# Substitutions in a nanobody designed against a Bacillaceae DUF3888 protein

The target was a DUF3888 domain-containing protein from Bacillaceae, possibly represented here by a single domain.

Target sequence: MREIALISCLITFITLSPVKAETDNSRYEMMLEDIIYTFLSPLESKAINDYFGDMYLSHFCKVVEVKTKPEQAYRYEIIYQFVTYERAIMPPYHLFTLTVENKSRTDWIIKNINVRKIAENEDYTKICRKPMIIQ

Starting nanobody, numbered sequentially along the chain: EVQLAESGGGLVEPGGSLRLSCAASGRISSYQFMGWGRQAPGKQRELVATIDSDDRGYYVDSVKGRFTISRDNAKNTVYLQMNSLKPEDTAVYYCNAANLSPSRRLEESWGQGTQVTVSS

The target site included an acidic and aromatic helix (Asp34, Tyr37), a short strand (Ser58 to Cys61), a largely hydrophobic loop (Arg87 to Pro91), and C-terminal residues such as Tyr124 and Pro131. All structures and binding outcomes were computational predictions, not measurements.

## Round 1: R104F and L106Y

In the R104F/L106Y variant, the predicted interaction was greatly weakened. In CDR3, Arg104 had packed against target Tyr37 and formed a backbone hydrogen bond with target Phe60, while Leu106 contacted target His59 and Tyr124. Two aromatic replacements may have crowded the site, but no reliable pose emerged.

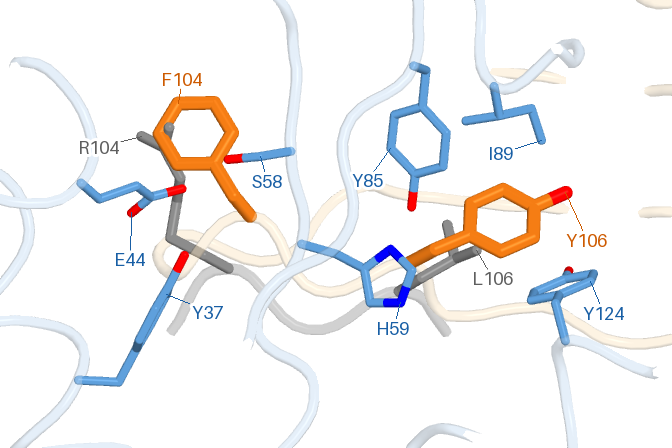
R104F and L106Y overlaid on the earlier pose near target Tyr37, His59 and Tyr124, with old side chains gray, new ones orange and target residues blue. Throughout, dashed lines are the polar contacts of just the one model drawn; some don't hold up in repeat predictions, and the text doesn't count them.

## Round 2: F33I and R105L

Predicted binding of F33I/R105L was judged worse than the running best. In CDR1, Ile33 retained the phenylalanine's contacts with target Leu57, Ala88 and Ile89. In CDR3, Arg105 had made a salt bridge to target Asp34, a hydrogen bond to the target Arg129 backbone, and contacts with target Phe60 and Pro131. Leucine kept only Pro131, making position 105 the likelier cause.

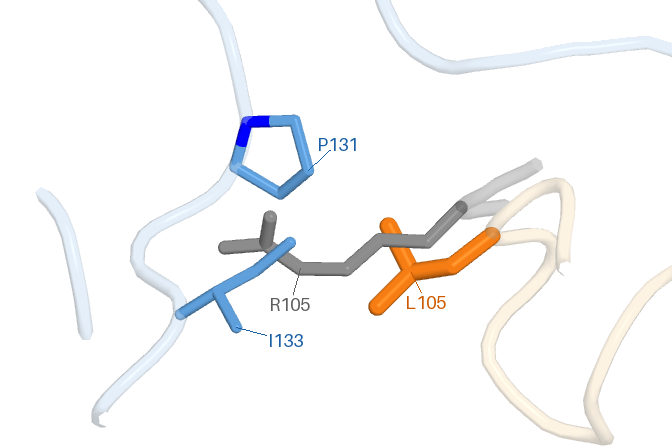
R105L near target Pro131 and Ile133, with the old binder overlaid on the new pose.

## Round 3: L106S and E108D

The L106S/E108D variant was predicted to bind far more loosely, and its placement was uncertain. Serine offered little to replace the packing of Leu106 against target His59 and Tyr124. Glu108 in CDR3 had only grazed target Ile89 and Tyr124, although its shortening may also have contributed.

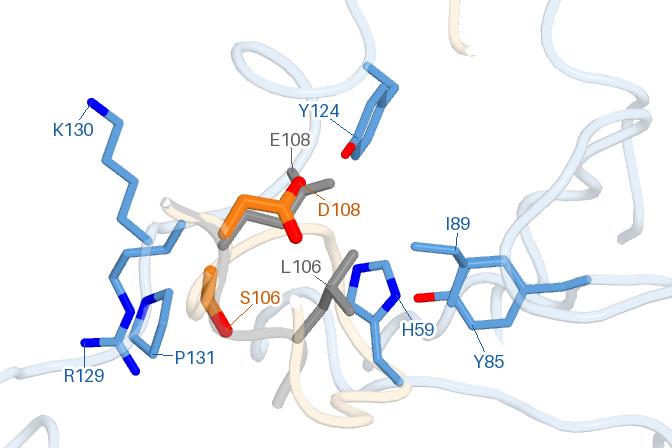
L106S and E108D overlaid on the earlier pose near target His59, Ile89 and Tyr124.

## Round 4: S103Y and L106V

The predicted effect of S103Y/L106V was a large reduction in binding. No dependable pose was obtained. Valine preserved hydrophobicity but may have been too short to reach target His59 and Tyr124. Alternatively, tyrosine may have been too bulky at CDR3 position 103, where serine had lightly touched target Tyr37 and Thr38.

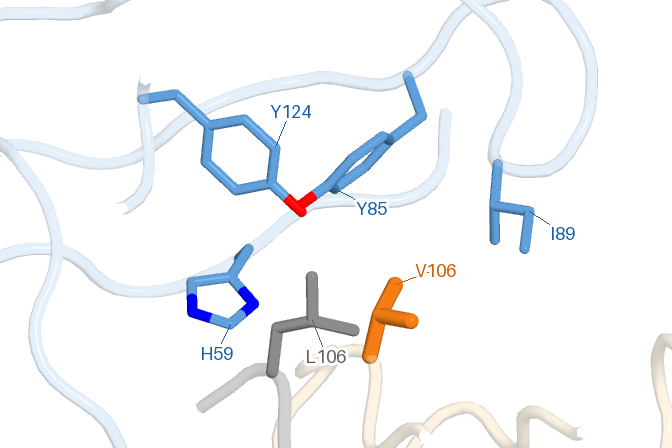
L106V near target His59, Tyr85, Ile89 and Tyr124.

## Round 5: Y59F and L106F

With Y59F and L106F, the modelled interaction was much weaker, and the binder could not be placed confidently. Tyr59 in CDR2 had only marginal contact with target Arg87 and Met90. The bulkier ring at position 106 was therefore the stronger suspect, suggesting that shape mattered alongside hydrophobicity.

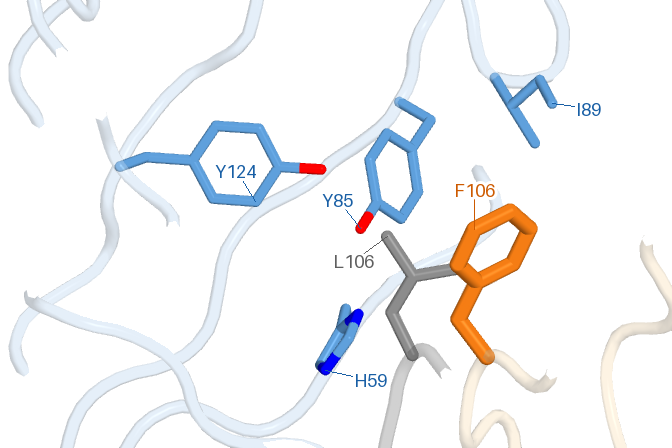
L106F near target His59, Tyr85, Ile89 and Tyr124.

## Round 6: Y58W and R105I

Predicted binding of Y58W/R105I was judged far worse, with no reliable pose. Tryptophan enlarged a CDR2 side chain that had rested on target Arg87 and Ala88, while isoleucine removed the charge paired with target Asp34. Their contributions could not be separated.

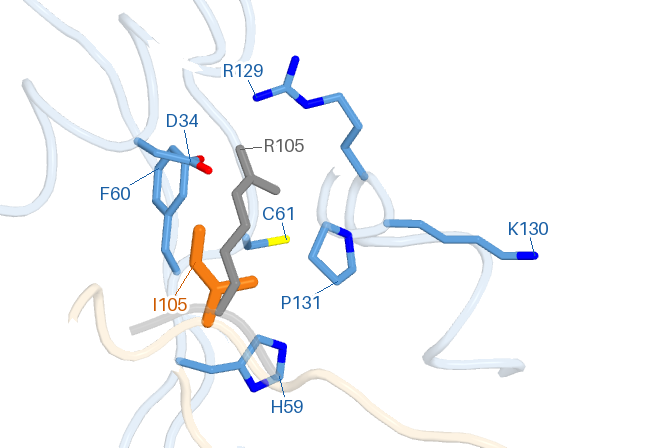
R105I overlaid on the earlier pose near target Asp34, Phe60 and Pro131.

## Round 7: R105Q

The R105Q variant was expected to bind more loosely than the running best. Glutamine still packed on target Pro131 but lost target Asp34, Phe60 and Arg129. Elsewhere, binder Arg104 gained a salt bridge to target Glu44, and framework Gln44 lost target Asn121. This single substitution suggested that polarity could not replace arginine's charge and reach.

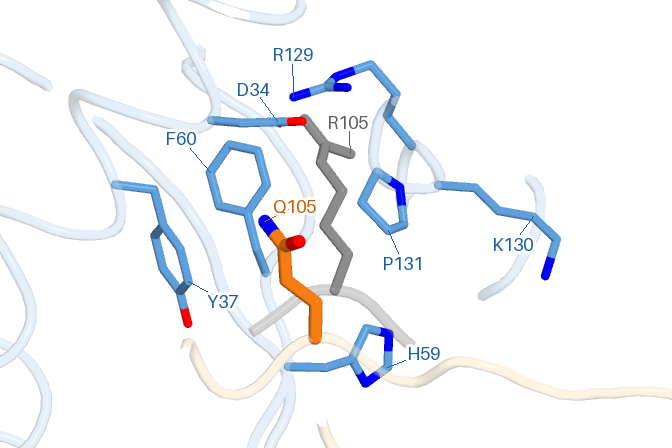
R105Q near target Asp34, Phe60, Arg129 and Pro131.

## Round 8: P102V and R105D

The computed effect of P102V/R105D was a reduction in binding, and the pose was uncertain. Aspartate introduced a short, acidic side chain where arginine had paired with target Asp34, plausibly causing repulsion. Pro102 had no stable target contact, but its replacement could have altered the CDR3 conformation.

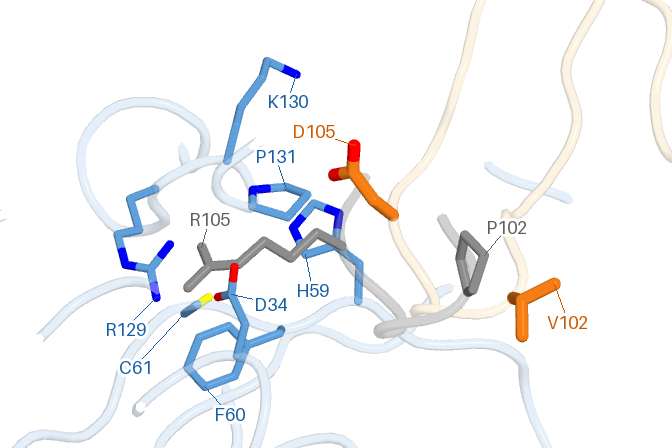
R105D and P102V, shown with target Asp34, Phe60 and Arg129.

## Round 9: Y59E and L106H

In the Y59E/L106H variant, the predicted interaction was sharply weakened. Glutamate replaced the peripheral Tyr59, while histidine put a polar ring where leucine had met target His59 and Tyr124. The latter seemed more disruptive, although no trustworthy pose was available to check this.

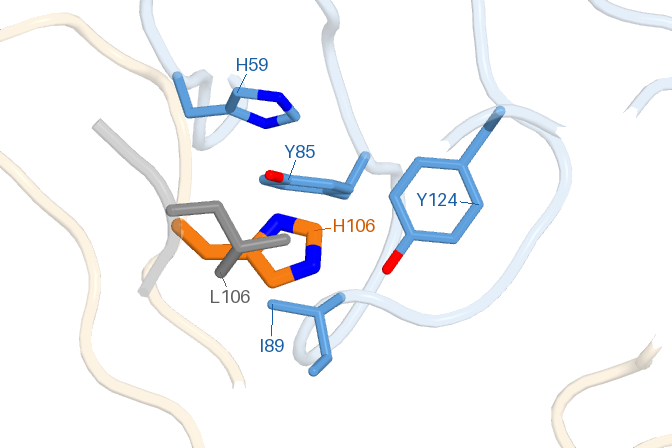
L106H overlaid on the earlier pose near target His59 and Tyr124.

## Round 10: F33L and A98P

Modelled binding of F33L/A98P was judged far worse, and no clear pose emerged. Leucine removed the ring lying against target Leu57, Ala88 and Ile89, although isoleucine had maintained those contacts. Ala98 had only brushed target Ile89, but proline there may have distorted the base of CDR3.

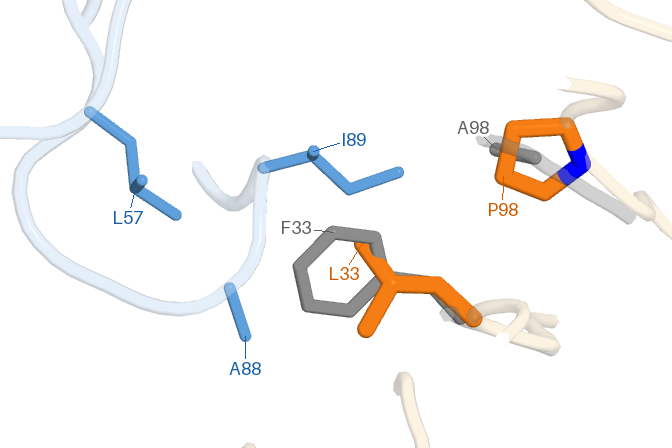
F33L and A98P overlaid on the earlier pose near target Leu57, Ala88 and Ile89.

## Round 11: T50K

The T50K variant was predicted to bind much more loosely and lacked a reliable pose. Thr50 in CDR2 had hydrogen-bonded to the backbone of target Ala88 and packed on target Met90. A long, charged side chain probably fitted poorly against this hydrophobic loop.

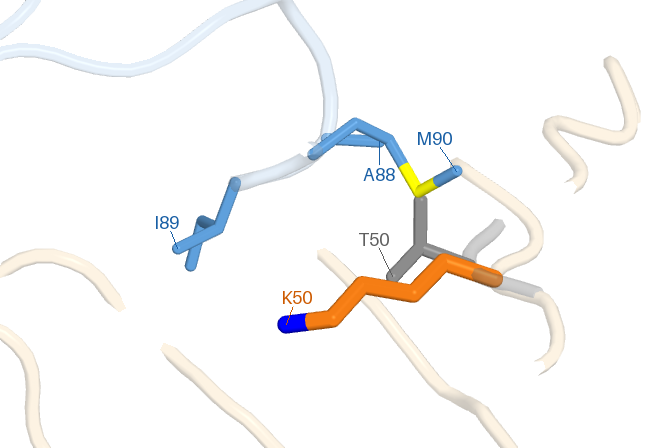
T50K near target Ala88, Ile89 and Met90.

## Round 12: E107Y

The predicted effect of E107Y was an improvement in binding. Glu107 in CDR3 had made no persistent contact, whereas tyrosine packed on target Pro131 and hydrogen-bonded to the backbone of target Met132. Binder Ser103 also gained a hydrogen bond to target Asp34. The ring apparently recruited additional surface, and this variant became the running best.

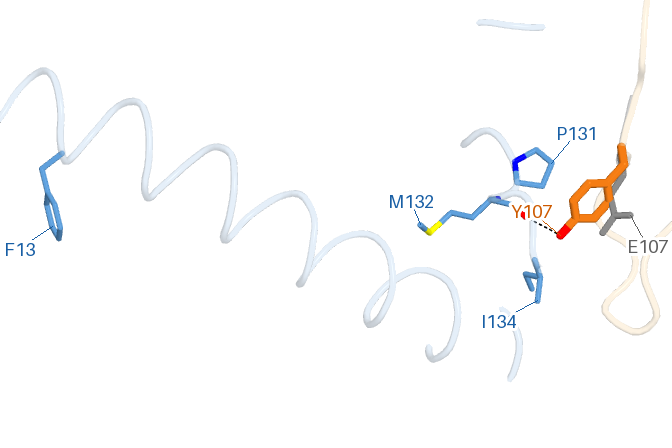
E107Y near target Pro131, Met132 and Ile134.

## Round 13: Y59E and R104K

In the Y59E/R104K variant, the predicted interaction was strengthened. Glu59, like tyrosine, only grazed target Met90. Lys104 retained target Tyr37 and the backbone bond to target Phe60, exchanging a hydrogen bond to target Ser58 for packing on target His59. The binder's N-terminus engaged target Ile133 and Ile134, while binder Thr50, Ser103 and Arg105 lost hydrogen bonds.

These mixed changes did not single out either substitution, and both were carried forward. The acceptance of Y59E here further implicated L106H in round 9.

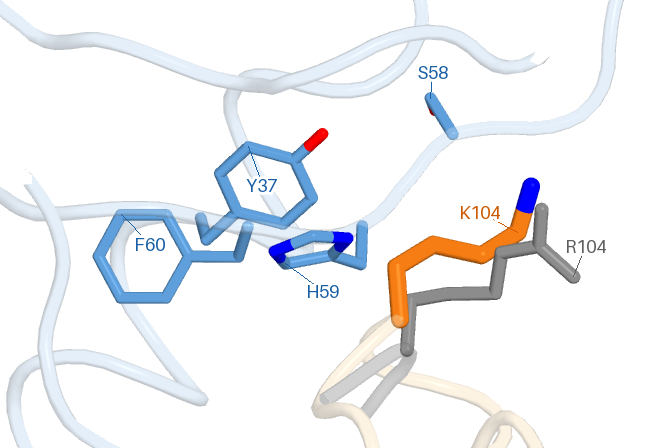
R104K near target Tyr37, Ser58, His59 and Phe60.

## Round 14: L100F and Y107V

Predicted binding of L100F/Y107V was judged roughly equivalent to the running best. In CDR3, Phe100 kept target His59 and exchanged target Leu57 for Tyr85. Val107 contacted target Pro131, whereas tyrosine had by then been resting on target Met132. Binder Lys104 gained a salt bridge to target Glu44, but contacts with target Ile134 disappeared. Gains and losses may have cancelled, and neither substitution was retained.

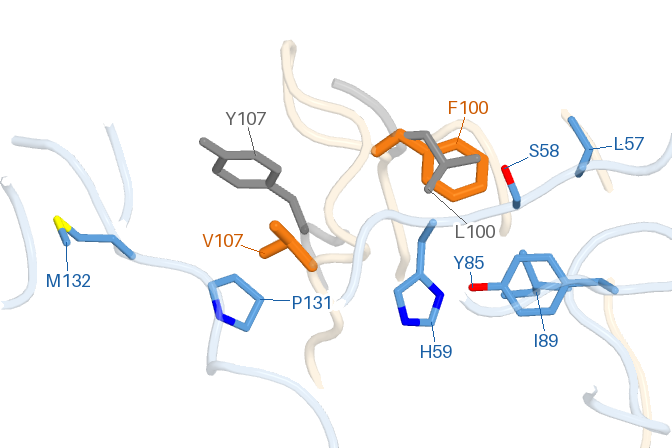
L100F and Y107V near target Leu57, His59, Tyr85, Pro131 and Met132.

## Round 15: S101G and S103G

The S101G/S103G variant was predicted to bind more tightly. Position 101 made no stable contact before or after, and position 103 went from packing on target Asp34 to skimming target Asp34, Tyr37 and Phe60. Binder Lys104 gained a salt bridge to target Glu44, and binder Gln44 and Thr50 gained packing on target Asn121 and Ile89, respectively. The binder's N-terminal contacts were lost.

Direct contacts at the substituted positions did not explain the gain, but glycine's flexibility may have let CDR3 settle more favorably. Both substitutions entered the running best.

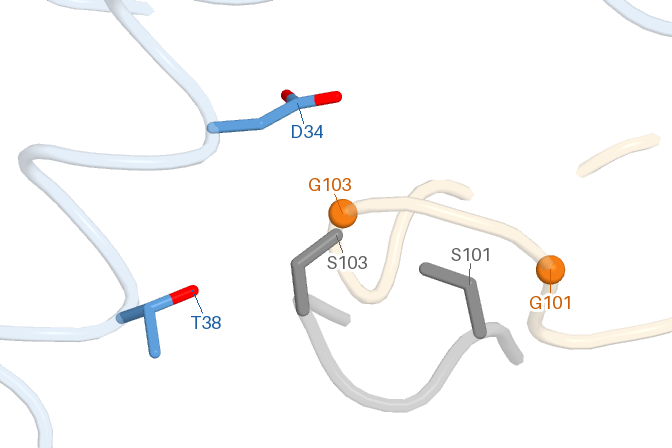
S103G and S101G, shown with target Asp34 and Thr38.

## Round 16: R105G

The predicted effect of R105G was a large reduction in binding, with no credible pose. In the running best, Arg105 formed salt bridges with target Glu33 and Asp34, hydrogen-bonded to the target Cys61 backbone, and packed on target Met30, Phe60 and Pro131. Glycine removed the side chain supporting this network, consistent with arginine acting as an anchor.

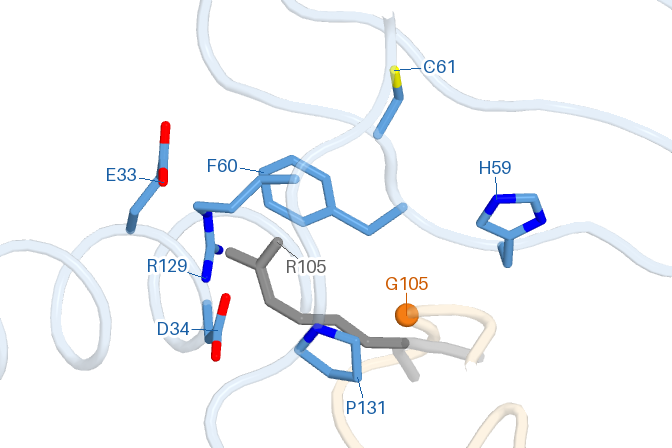
R105G near target Glu33, Asp34, Phe60 and Cys61.

## Round 17: L100N

In the L100N variant, the modelled interaction was greatly weakened, and the pose was unresolved. Leu100 had packed against target Leu57 and His59. Asparagine is similar in size but polar, and phenylalanine had been tolerated alongside Y107V, so hydrophobicity appeared to be the main requirement.

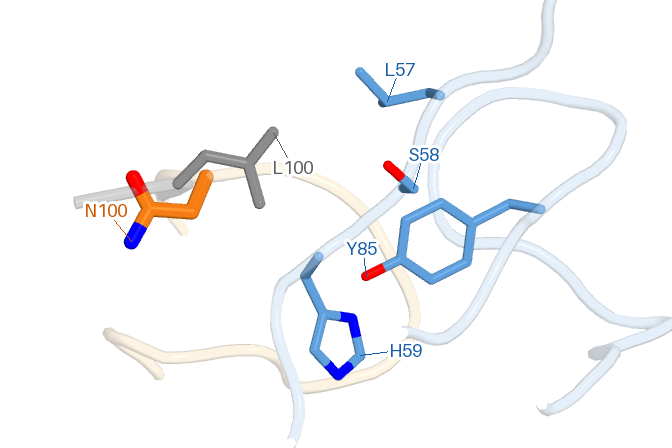
L100N overlaid on the earlier pose near target Leu57, His59 and Tyr85.

## Final design

The best design came from round 15 and carried Y59E, S101G, S103G, R104K and E107Y. It was predicted to bind far better than the starting nanobody, with a confidently modelled interface.

Final sequence: EVQLAESGGGLVEPGGSLRLSCAASGRISSYQFMGWGRQAPGKQRELVATIDSDDRGYEVDSVKGRFTISRDNAKNTVYLQMNSLKPEDTAVYYCNAANLGPGKRLYESWGQGTQVTVSS

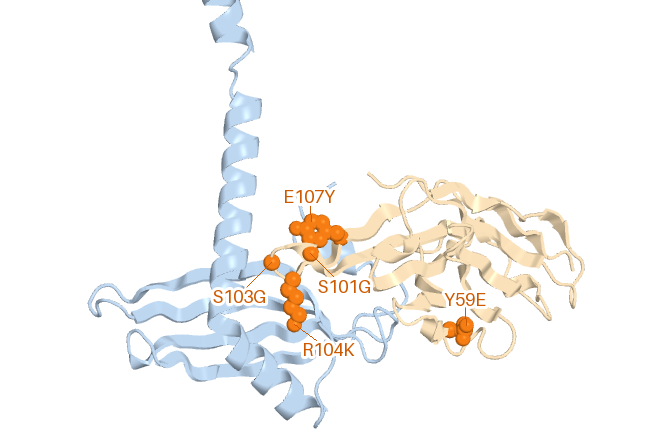
The final complex, with the target pale blue, the binder pale orange and side chains differing from the start as orange spheres.

## What the predictions favored

The predictions favored a CDR3 anchored by Arg105 at target Glu33 and Asp34, with Lys104 bridging to target Glu44 and pairing through its backbone with target Phe60. Hydrophobic packing came from Leu100 against target Leu57 and His59, and from Leu106 against target His59 and Tyr124. Every replacement of Leu106 fared far worse, although each accompanied another substitution. Tyrosine was preferred to glutamate at position 107, beside target Pro131, and the glycine pair at 101 and 103 was favored over serines.

The target's Arg87 to Pro91 loop was covered by binder Phe33, Leu47, Thr50, Tyr58 and Val60, a mostly hydrophobic and aromatic surface. The predictions argued against removing the long, positive side chain at 105, making position 100 polar, placing lysine at 50, or altering the size or shape of Leu106.